Scientist: The target is a PknH-like extracellular domain-containing protein from Janibacter. Its site spans strands, loops and some helical residues, mixing hydrophobic patches with charged side chains. The binder is a nanobody, numbered sequentially along its chain.

Target: MTGRLAPFATLAVTGALALSACGDDAPVEPTEPTTVTVTNTPEAEAADAPEQQELTAKKLKAALPTLEEAPAGFVKHPDGFDAALKSKRTTDPEACLAAYLDTPEIREWEEKHGSEGEGVRYAQKNGGTPTPQLSVAIWTFDEPYPKRFFDEAGASLAECTTFTSAVDPDANDVEQTAQHIGSPVVGDQTIGVRIGNEETDIAVDYIWVRSGHNLISARMVTGFRANNEERLGAFVTDALEDLK

Starting nanobody: QVQLQESGGGLVQAGGSLRLSCAASGRFFSLLVMGWYRQAPGKEREFVATILSKGSTNYADSVKGRFTISRDNAKNTVYLQMNSLKPEDTAVYYCAADLEALRDSKSGRMFPLYWGQGTQVTVSS

Co-folded model of the target and the binder:
Amino acid sequence: MTGRLAPFATLAVTGALALSACGDDAPVEPTEPTTVTVTNTPEAEAADAPEQQELTAKKLKAALPTLEEAPAGFVKHPDGFDAALKSKRTTDPEACLAAYLDTPEIREWEEKHGSEGEGVRYAQKNGGTPTPQLSVAIWTFDEPYPKRFFDEAGASLAECTTFTSAVDPDANDVEQTAQHIGSPVVGDQTIGVRIGNEETDIAVDYIWVRSGHNLISARMVTGFRANNEERLGAFVTDALEDLK
Amino acid sequence: QVQLQESGGGLVQAGGSLRLSCAASGRFFSLLVMGWYRQAPGKEREFVATILSKGSTNYADSVKGRFTISRDNAKNTVYLQMNSLKPEDTAVYYCAADLEALRDSKSGRMFPLYWGQGTQVTVSS
């Protein structure tokens, strides 16, 4: 192509191997936490897309994975799924609530703007102790789900590698870790988070996706050595596709 | 790492009472939400009751006022006192546990990681 233009446009990138010099002048390194969110959709087209709109409970439910789509050997969880959000979780530092998308600001916004939620829970039949588990859920709101909530969640992982958490005032505080996990390039933003306690060898993996007015969650509970990124990524991608 | 053992099941007449116990082994009892589930023949396992580490409780509507869950943290034991028993309460009763801190903030309910072997309760008419 135009090899002469390569020195103008592209050499700044390749020349950035000068680790000491930082010849790019602009910060080229990710000074923010390892990128845990992805923005990939042109704003105008995203705004018009069906999966970007406020949706009905019927449409949300139709987008959830069926039993045939659940991992082999999984069955519906006996408790079903309760989409009514009434979290009372506390963390120390309080800012670490962002890793759960569960800060006081988020709770207030979701209470004000939330309209419908649907989800499904599966657990491995005869999966022993501890039992592997999956849930997928979608919520829809009367306003677009704020970008800043995902940005804050991603930023929190640098400050919240270790924190304490109590699921409500009547629970004990428990040491937790949080870390980034990979997520697909779908929707307006994605974030992947592993929260857990290595001493118990139990991890909870979340992949969150926002798509206009909609929030998608896939959650898996496994041992800490499992890698659930590809499978969870497929569940949120399929759910988003099914909303279209 | 956590093992649960139920006891106290048996045969009882309608209107009678039973007390189930669940002994938990392992070092994490203070981190557990404890609960009871039951499964009647040919039916799916269903929620009965939960109790948090500090004593807060929740019950299925079908057992409210008749059943009481309690825990003794010094003995690593949870109990289910079942009064005014009905034939419909006939089931295998399972002790269950979850790690409190890992409960999903947005979905609300217990998501058991640990299960006991179950104990049979039979209520005759």

Colleague: Every structure and effect on binding here is a computed prediction, plausible but unmeasured. Most starting contacts come from the nanobody's third binding loop, CDR3.

Scientist: The opening round is D104->Y + S105->H + K106->V, in CDR3. D104 rests against target R219, and S105 hydrogen-bonds to target D102. K106 touches target L85, L101, W139 and W208 and forms a salt bridge with target E110. Would binding be unaffected?

Colleague: No, predicted binding drops, and no reliable pose emerges. Valine lacks lysine's reach and charge, which may matter, but the swaps aren't separated. The start remains the incumbent, our best design so far.

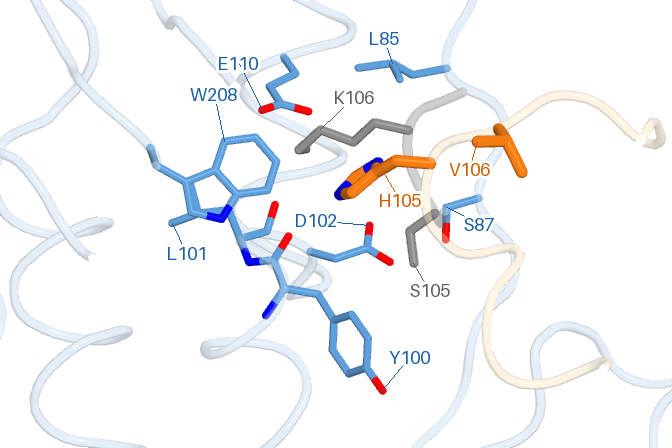
K106->V + S105->H laid onto the earlier pose near target L85, D102 and E110, with old side chains gray, new ones orange and target residues blue. The close-ups each come from a single predicted structure, whose polar contacts are dashed; only those that persist from model to model count as bonds in the text.

Scientist: Characterise S53->G + L99->I + D104->I. S53, in CDR2, hydrogen-bonds to target N172, while L99 meets target T200 and I202, and D104 meets target R219.

Colleague: Unfavourable: modelled binding suffers. With no dependable pose, contacts can't explain why.

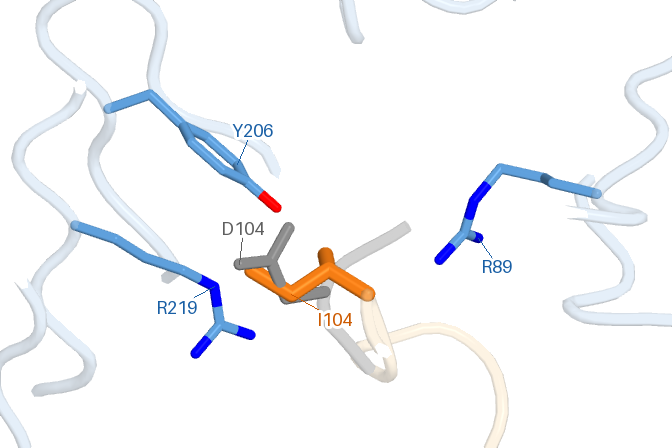
D104->I laid onto the earlier pose, with target R89, Y206 and R219.

Scientist: Sort E100->L + D104->W + P112->Y as stronger, weaker or unchanged. In CDR3, E100 contacts target A171 and N172, D104 target R219, and P112 target H77 and Q133.

Colleague: A weaker binder, as predicted. The pose shifts, all three new residues only graze the target, and framework Y37 loses its hydrogen bond to target D79. The added bulk may fit poorly.

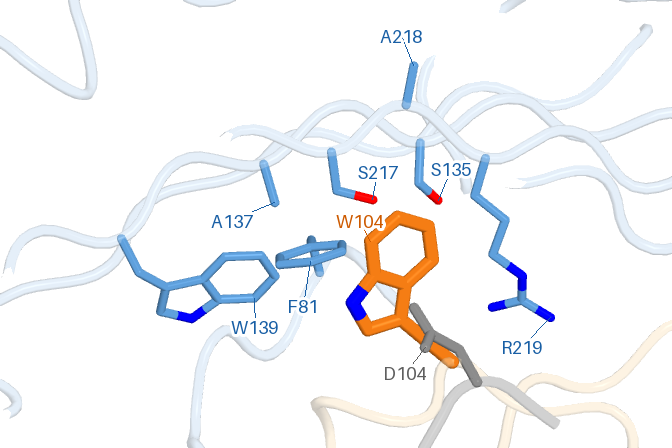
D104->W with target F81, W139 and R219.

Scientist: Identify the impact of D104->R + L113->H. D104 adjoins target R219. L113, late in CDR3, lies against target P130 and I202 and pairs backbones with target T131.

Colleague: Predicted strength is about the same, so the incumbent stays. In a shifted pose, R104 reaches target R121 but sits near the like charge of target R219. H113 keeps target P130 and hydrogen-bonds to target T129 and T131. An acid at 104 seems dispensable.

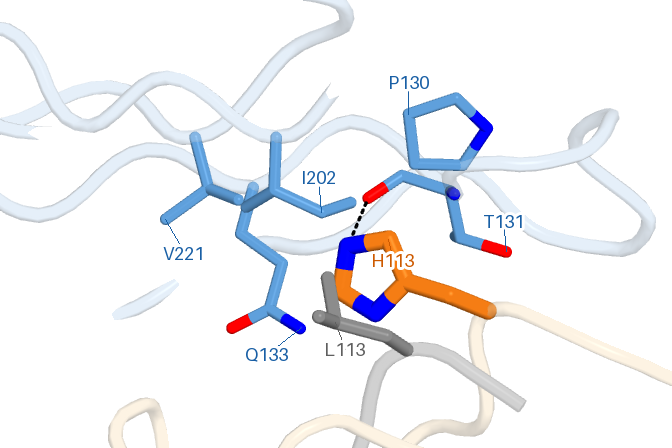
L113->H with target P130, T131 and V221.

Scientist: Is it true that L99->F + S107->Y would leave binding unaffected? L99 touches target T200 and I202, and S107, in mid-CDR3, touches target F81.

Colleague: Yes, essentially unaffected in the prediction, and neither swap is kept. Both rings retain the old partners without adding any.

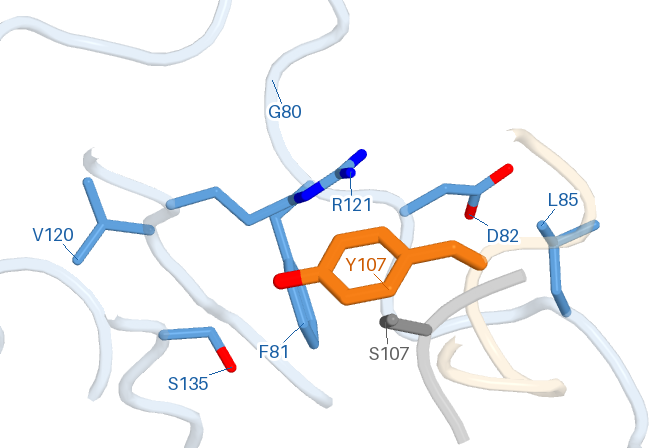
S107->Y with target F81, D82 and R121.

Scientist: Characterise S105->G + K106->S + F111->L. S105 bonds to target D102, and K106 spans hydrophobic residues to reach target E110. F111, also in CDR3, meets target H77, R121 and Q133.

Colleague: Unfavourable: expected binding suffers. G105 and S106 merely brush the target, while L111 contacts target H77, A123 and Q133. Losing the hydrogen bonds, salt bridge and lysine packing is a likely cause.

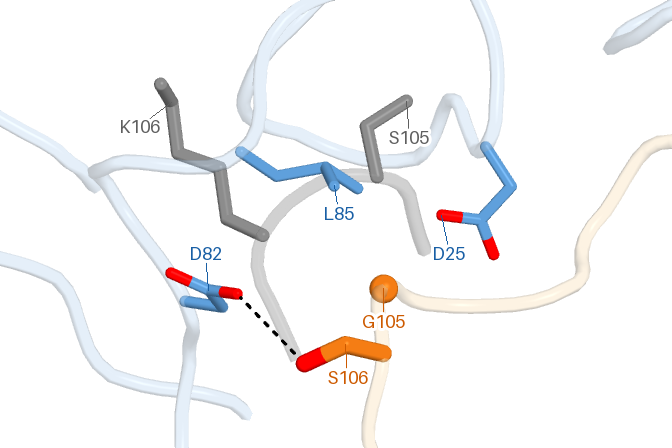
K106->S + S105->G, with the old binder laid onto the new pose near target D82 and L85.

Scientist: Which bin takes R27->Y + E100->M + F111->W: stronger, weaker or unchanged? R27, in CDR1, grazes target E199. E100 contacts target A171 and N172, and F111 target H77, R121 and Q133.

Colleague: No real change is predicted, so the incumbent stands. Y27 stays peripheral, M100 trades a hydrogen bond to target N172 for contact with target V167, and W111 gains target P78 and A123 but loses R121. These exchanges may cancel.

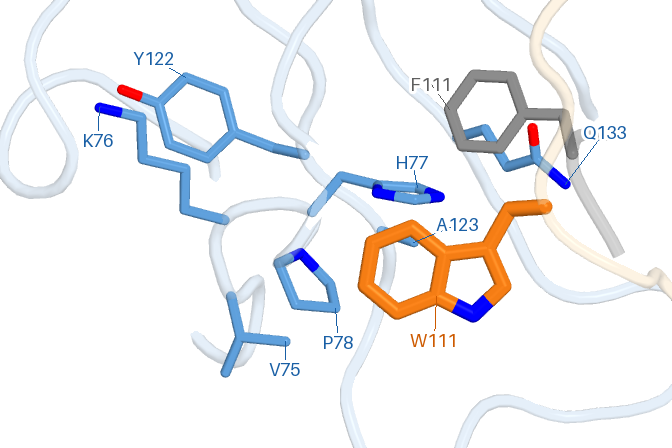
F111->W with target H77, P78, A123 and Q133.

Scientist: Identify the impact of L52->K + S107->R. L52, in CDR2, leans on target D170, and S107 on target F81.

Colleague: Computed strength is essentially unaffected, and neither is retained. K52 adds a salt bridge to target D168, while R107 only skims the surface, perhaps offsetting that gain.

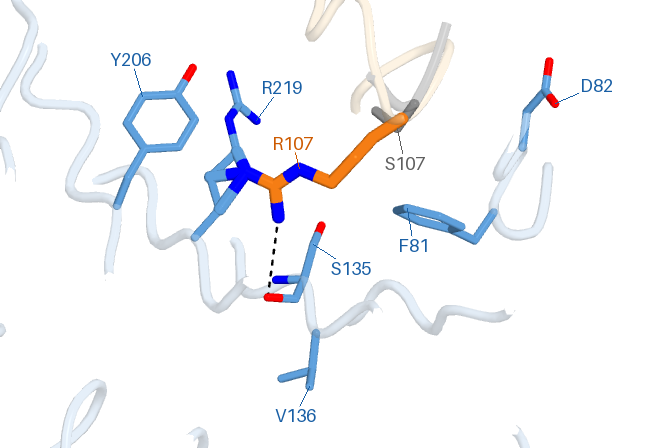
S107->R with target F81, D82 and R219.

Scientist: Would F28->Y + D104->A leave binding unaffected? F28, in CDR1, covers target E199 and T200, and D104 touches target R219.

Colleague: No, binding is expected to drop. The pose is too uncertain to show whether the added hydroxyl or the shortened side chain is responsible.

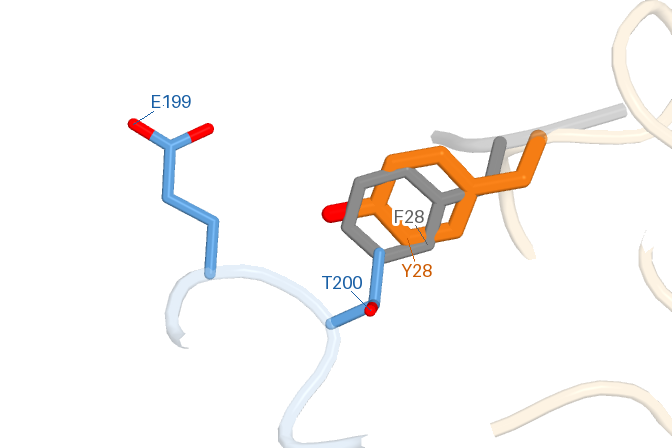
F28->Y with target E199 and T200.

Scientist: Characterise S107->K + R109->L + L113->F. S107 touches target F81, nearby R109 grazes target D79 and R121, and L113 contacts target P130, T131 and I202.

Colleague: Unfavourable: predicted binding suffers. K107 and L109 find no lasting partners. F113 keeps its neighbours but loses the backbone pairing with target T131, which may contribute.

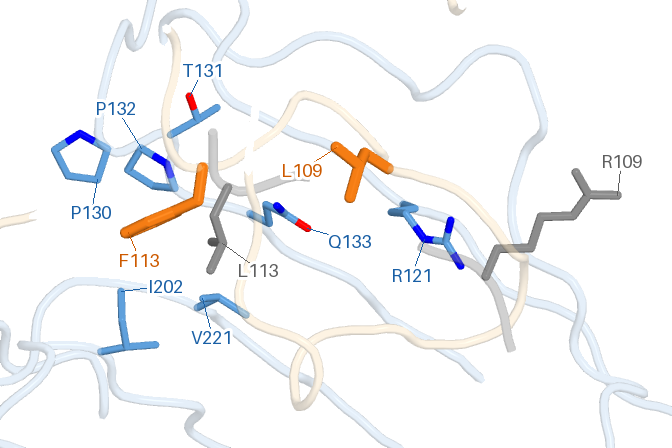
L113->F + R109->L with target R121, P130, T131 and I202.

Scientist: Sort L99->Y + L113->K: stronger, weaker or unchanged? Both leucines touch target I202, with L99 also meeting target T200, and L113 target P130 and T131.

Colleague: Weaker, by the prediction. Y99 keeps its partners, but K113 retains only target P130. A charge probably suits this hydrophobic patch poorly, though tyrosine could share the blame.

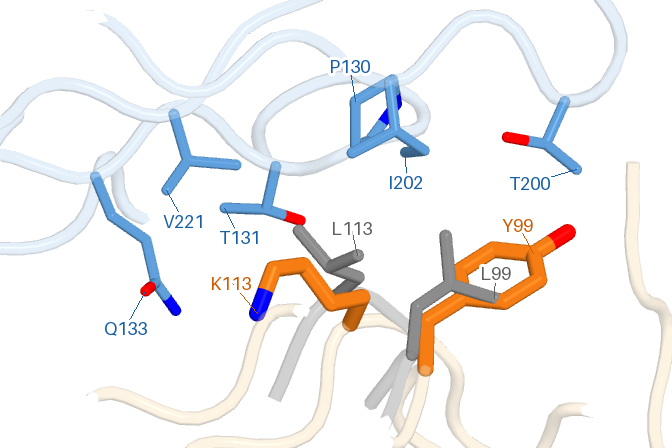
L113->K + L99->Y with target P130, T131, T200 and I202.

Scientist: Identify the impact of L102->F + G108->R + F111->L, all in CDR3. L102 lies against target I202 and V204, its backbone bonded to target R219. G108 has no regular partner, and F111 meets target H77, R121 and Q133.

Colleague: Predicted strength increases, making this the incumbent. F102 keeps those contacts and adds target Q176, G196 and N197. R108 reaches target L85, and L111 still touches target H77 and R121. The ring plausibly fills space that leucine left empty, though its contribution isn't isolated.

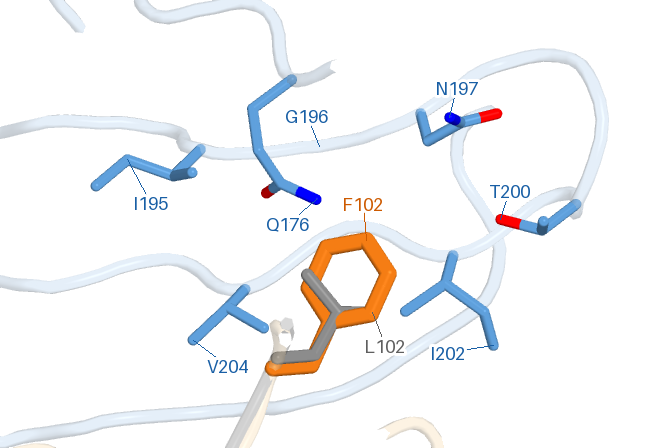
L102->F with target Q176, G196, N197, I202 and V204.

Scientist: On that incumbent, would L99->F + E100->P leave binding unaffected? L99 touches target T200 and I202. E100 touches target A171 and hydrogen-bonds to the backbone of target N172.

Colleague: No, predicted binding rises greatly, and both swaps join the incumbent. F99 adds target V174, P100 rests on target V167, and binder R103 gains a backbone hydrogen bond to target R219. Proline may stiffen the loop in a shape that packs well. Since L99->F also featured in a neutral round, any benefit from it may depend on its neighbours.

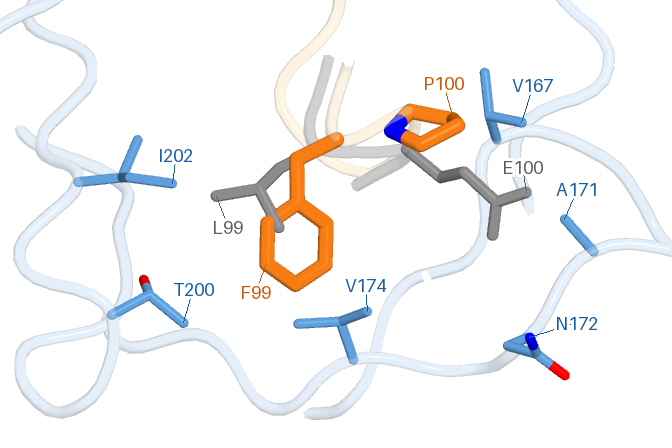
L99->F + E100->P with target V167, V174, T200 and I202.

Scientist: Characterise S53->G + S105->T + Y114->F. S53 now only brushes target N172, S105 hydrogen-bonds to target R89 and D102, and Y114, ending CDR3, lies against target T129 and P130.

Colleague: Very unfavourable: modelled binding suffers badly, so the incumbent stays. G53 loses contact, while F114 keeps its partners. T105 retains target D102 and gains target Y100, Y206 and W208, but loses the bond to R89. That loss, or a more flexible CDR2, might matter, but the contacts don't explain so large a drop.

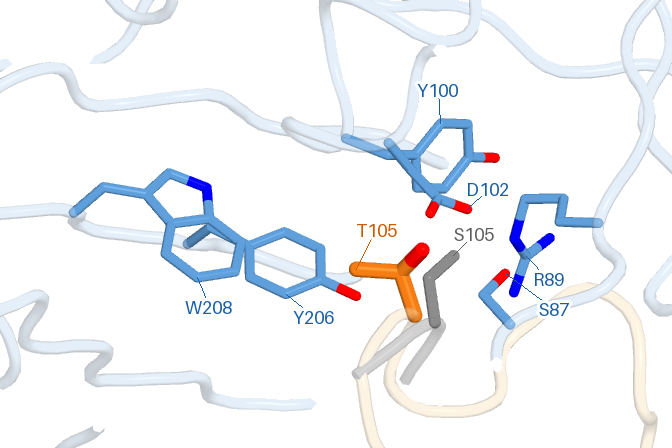
S105->T with target R89, Y100, D102, Y206 and W208.

Scientist: Which design is best overall?

Colleague: The one carrying L99->F + E100->P + L102->F + G108->R + F111->L. It has a confidently modelled interface and is predicted to bind far better than the start.

Final nanobody: QVQLQESGGGLVQAGGSLRLSCAASGRFFSLLVMGWYRQAPGKEREFVATILSKGSTNYADSVKGRFTISRDNAKNTVYLQMNSLKPEDTAVYYCAADFPAFRDSKSRRMLPLYWGQGTQVTVSS

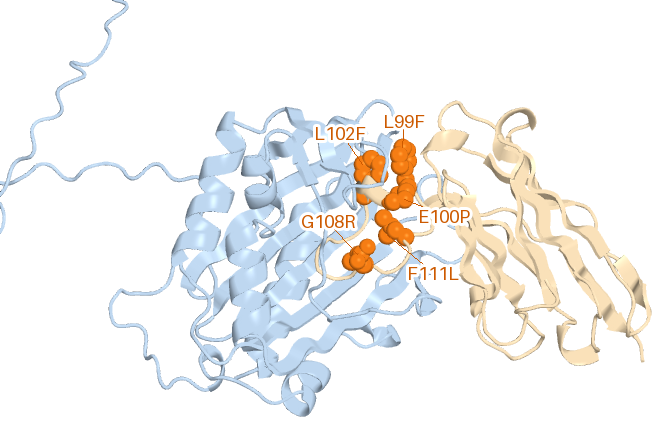
The whole final complex, with the target pale blue, the binder pale orange and side chains that differ from the start as orange spheres.

Scientist: What does this target want from a binder?

Colleague: The predictions favour hydrophobic rings early in CDR3: phenylalanine at 99 and 102 with proline at 100, together covering target V167, V174, I202 and V204. They favour keeping small, polar S105 for target R89 and D102, and long, positive K106 for the hydrophobic patch beside target E110. Leucine at 113 supplies packing and a backbone pairing with target T131, though histidine appears tolerated.

Extra bulk at binder 107 or 111 brings no evident gain. Avoid shortening K106, replacing S105, or placing glycine at 53, hydrophobic residues at 104, or lysine or phenylalanine at 113. Each appears only in rounds with weaker predicted binding, but always alongside other swaps, so these cautions remain inferences.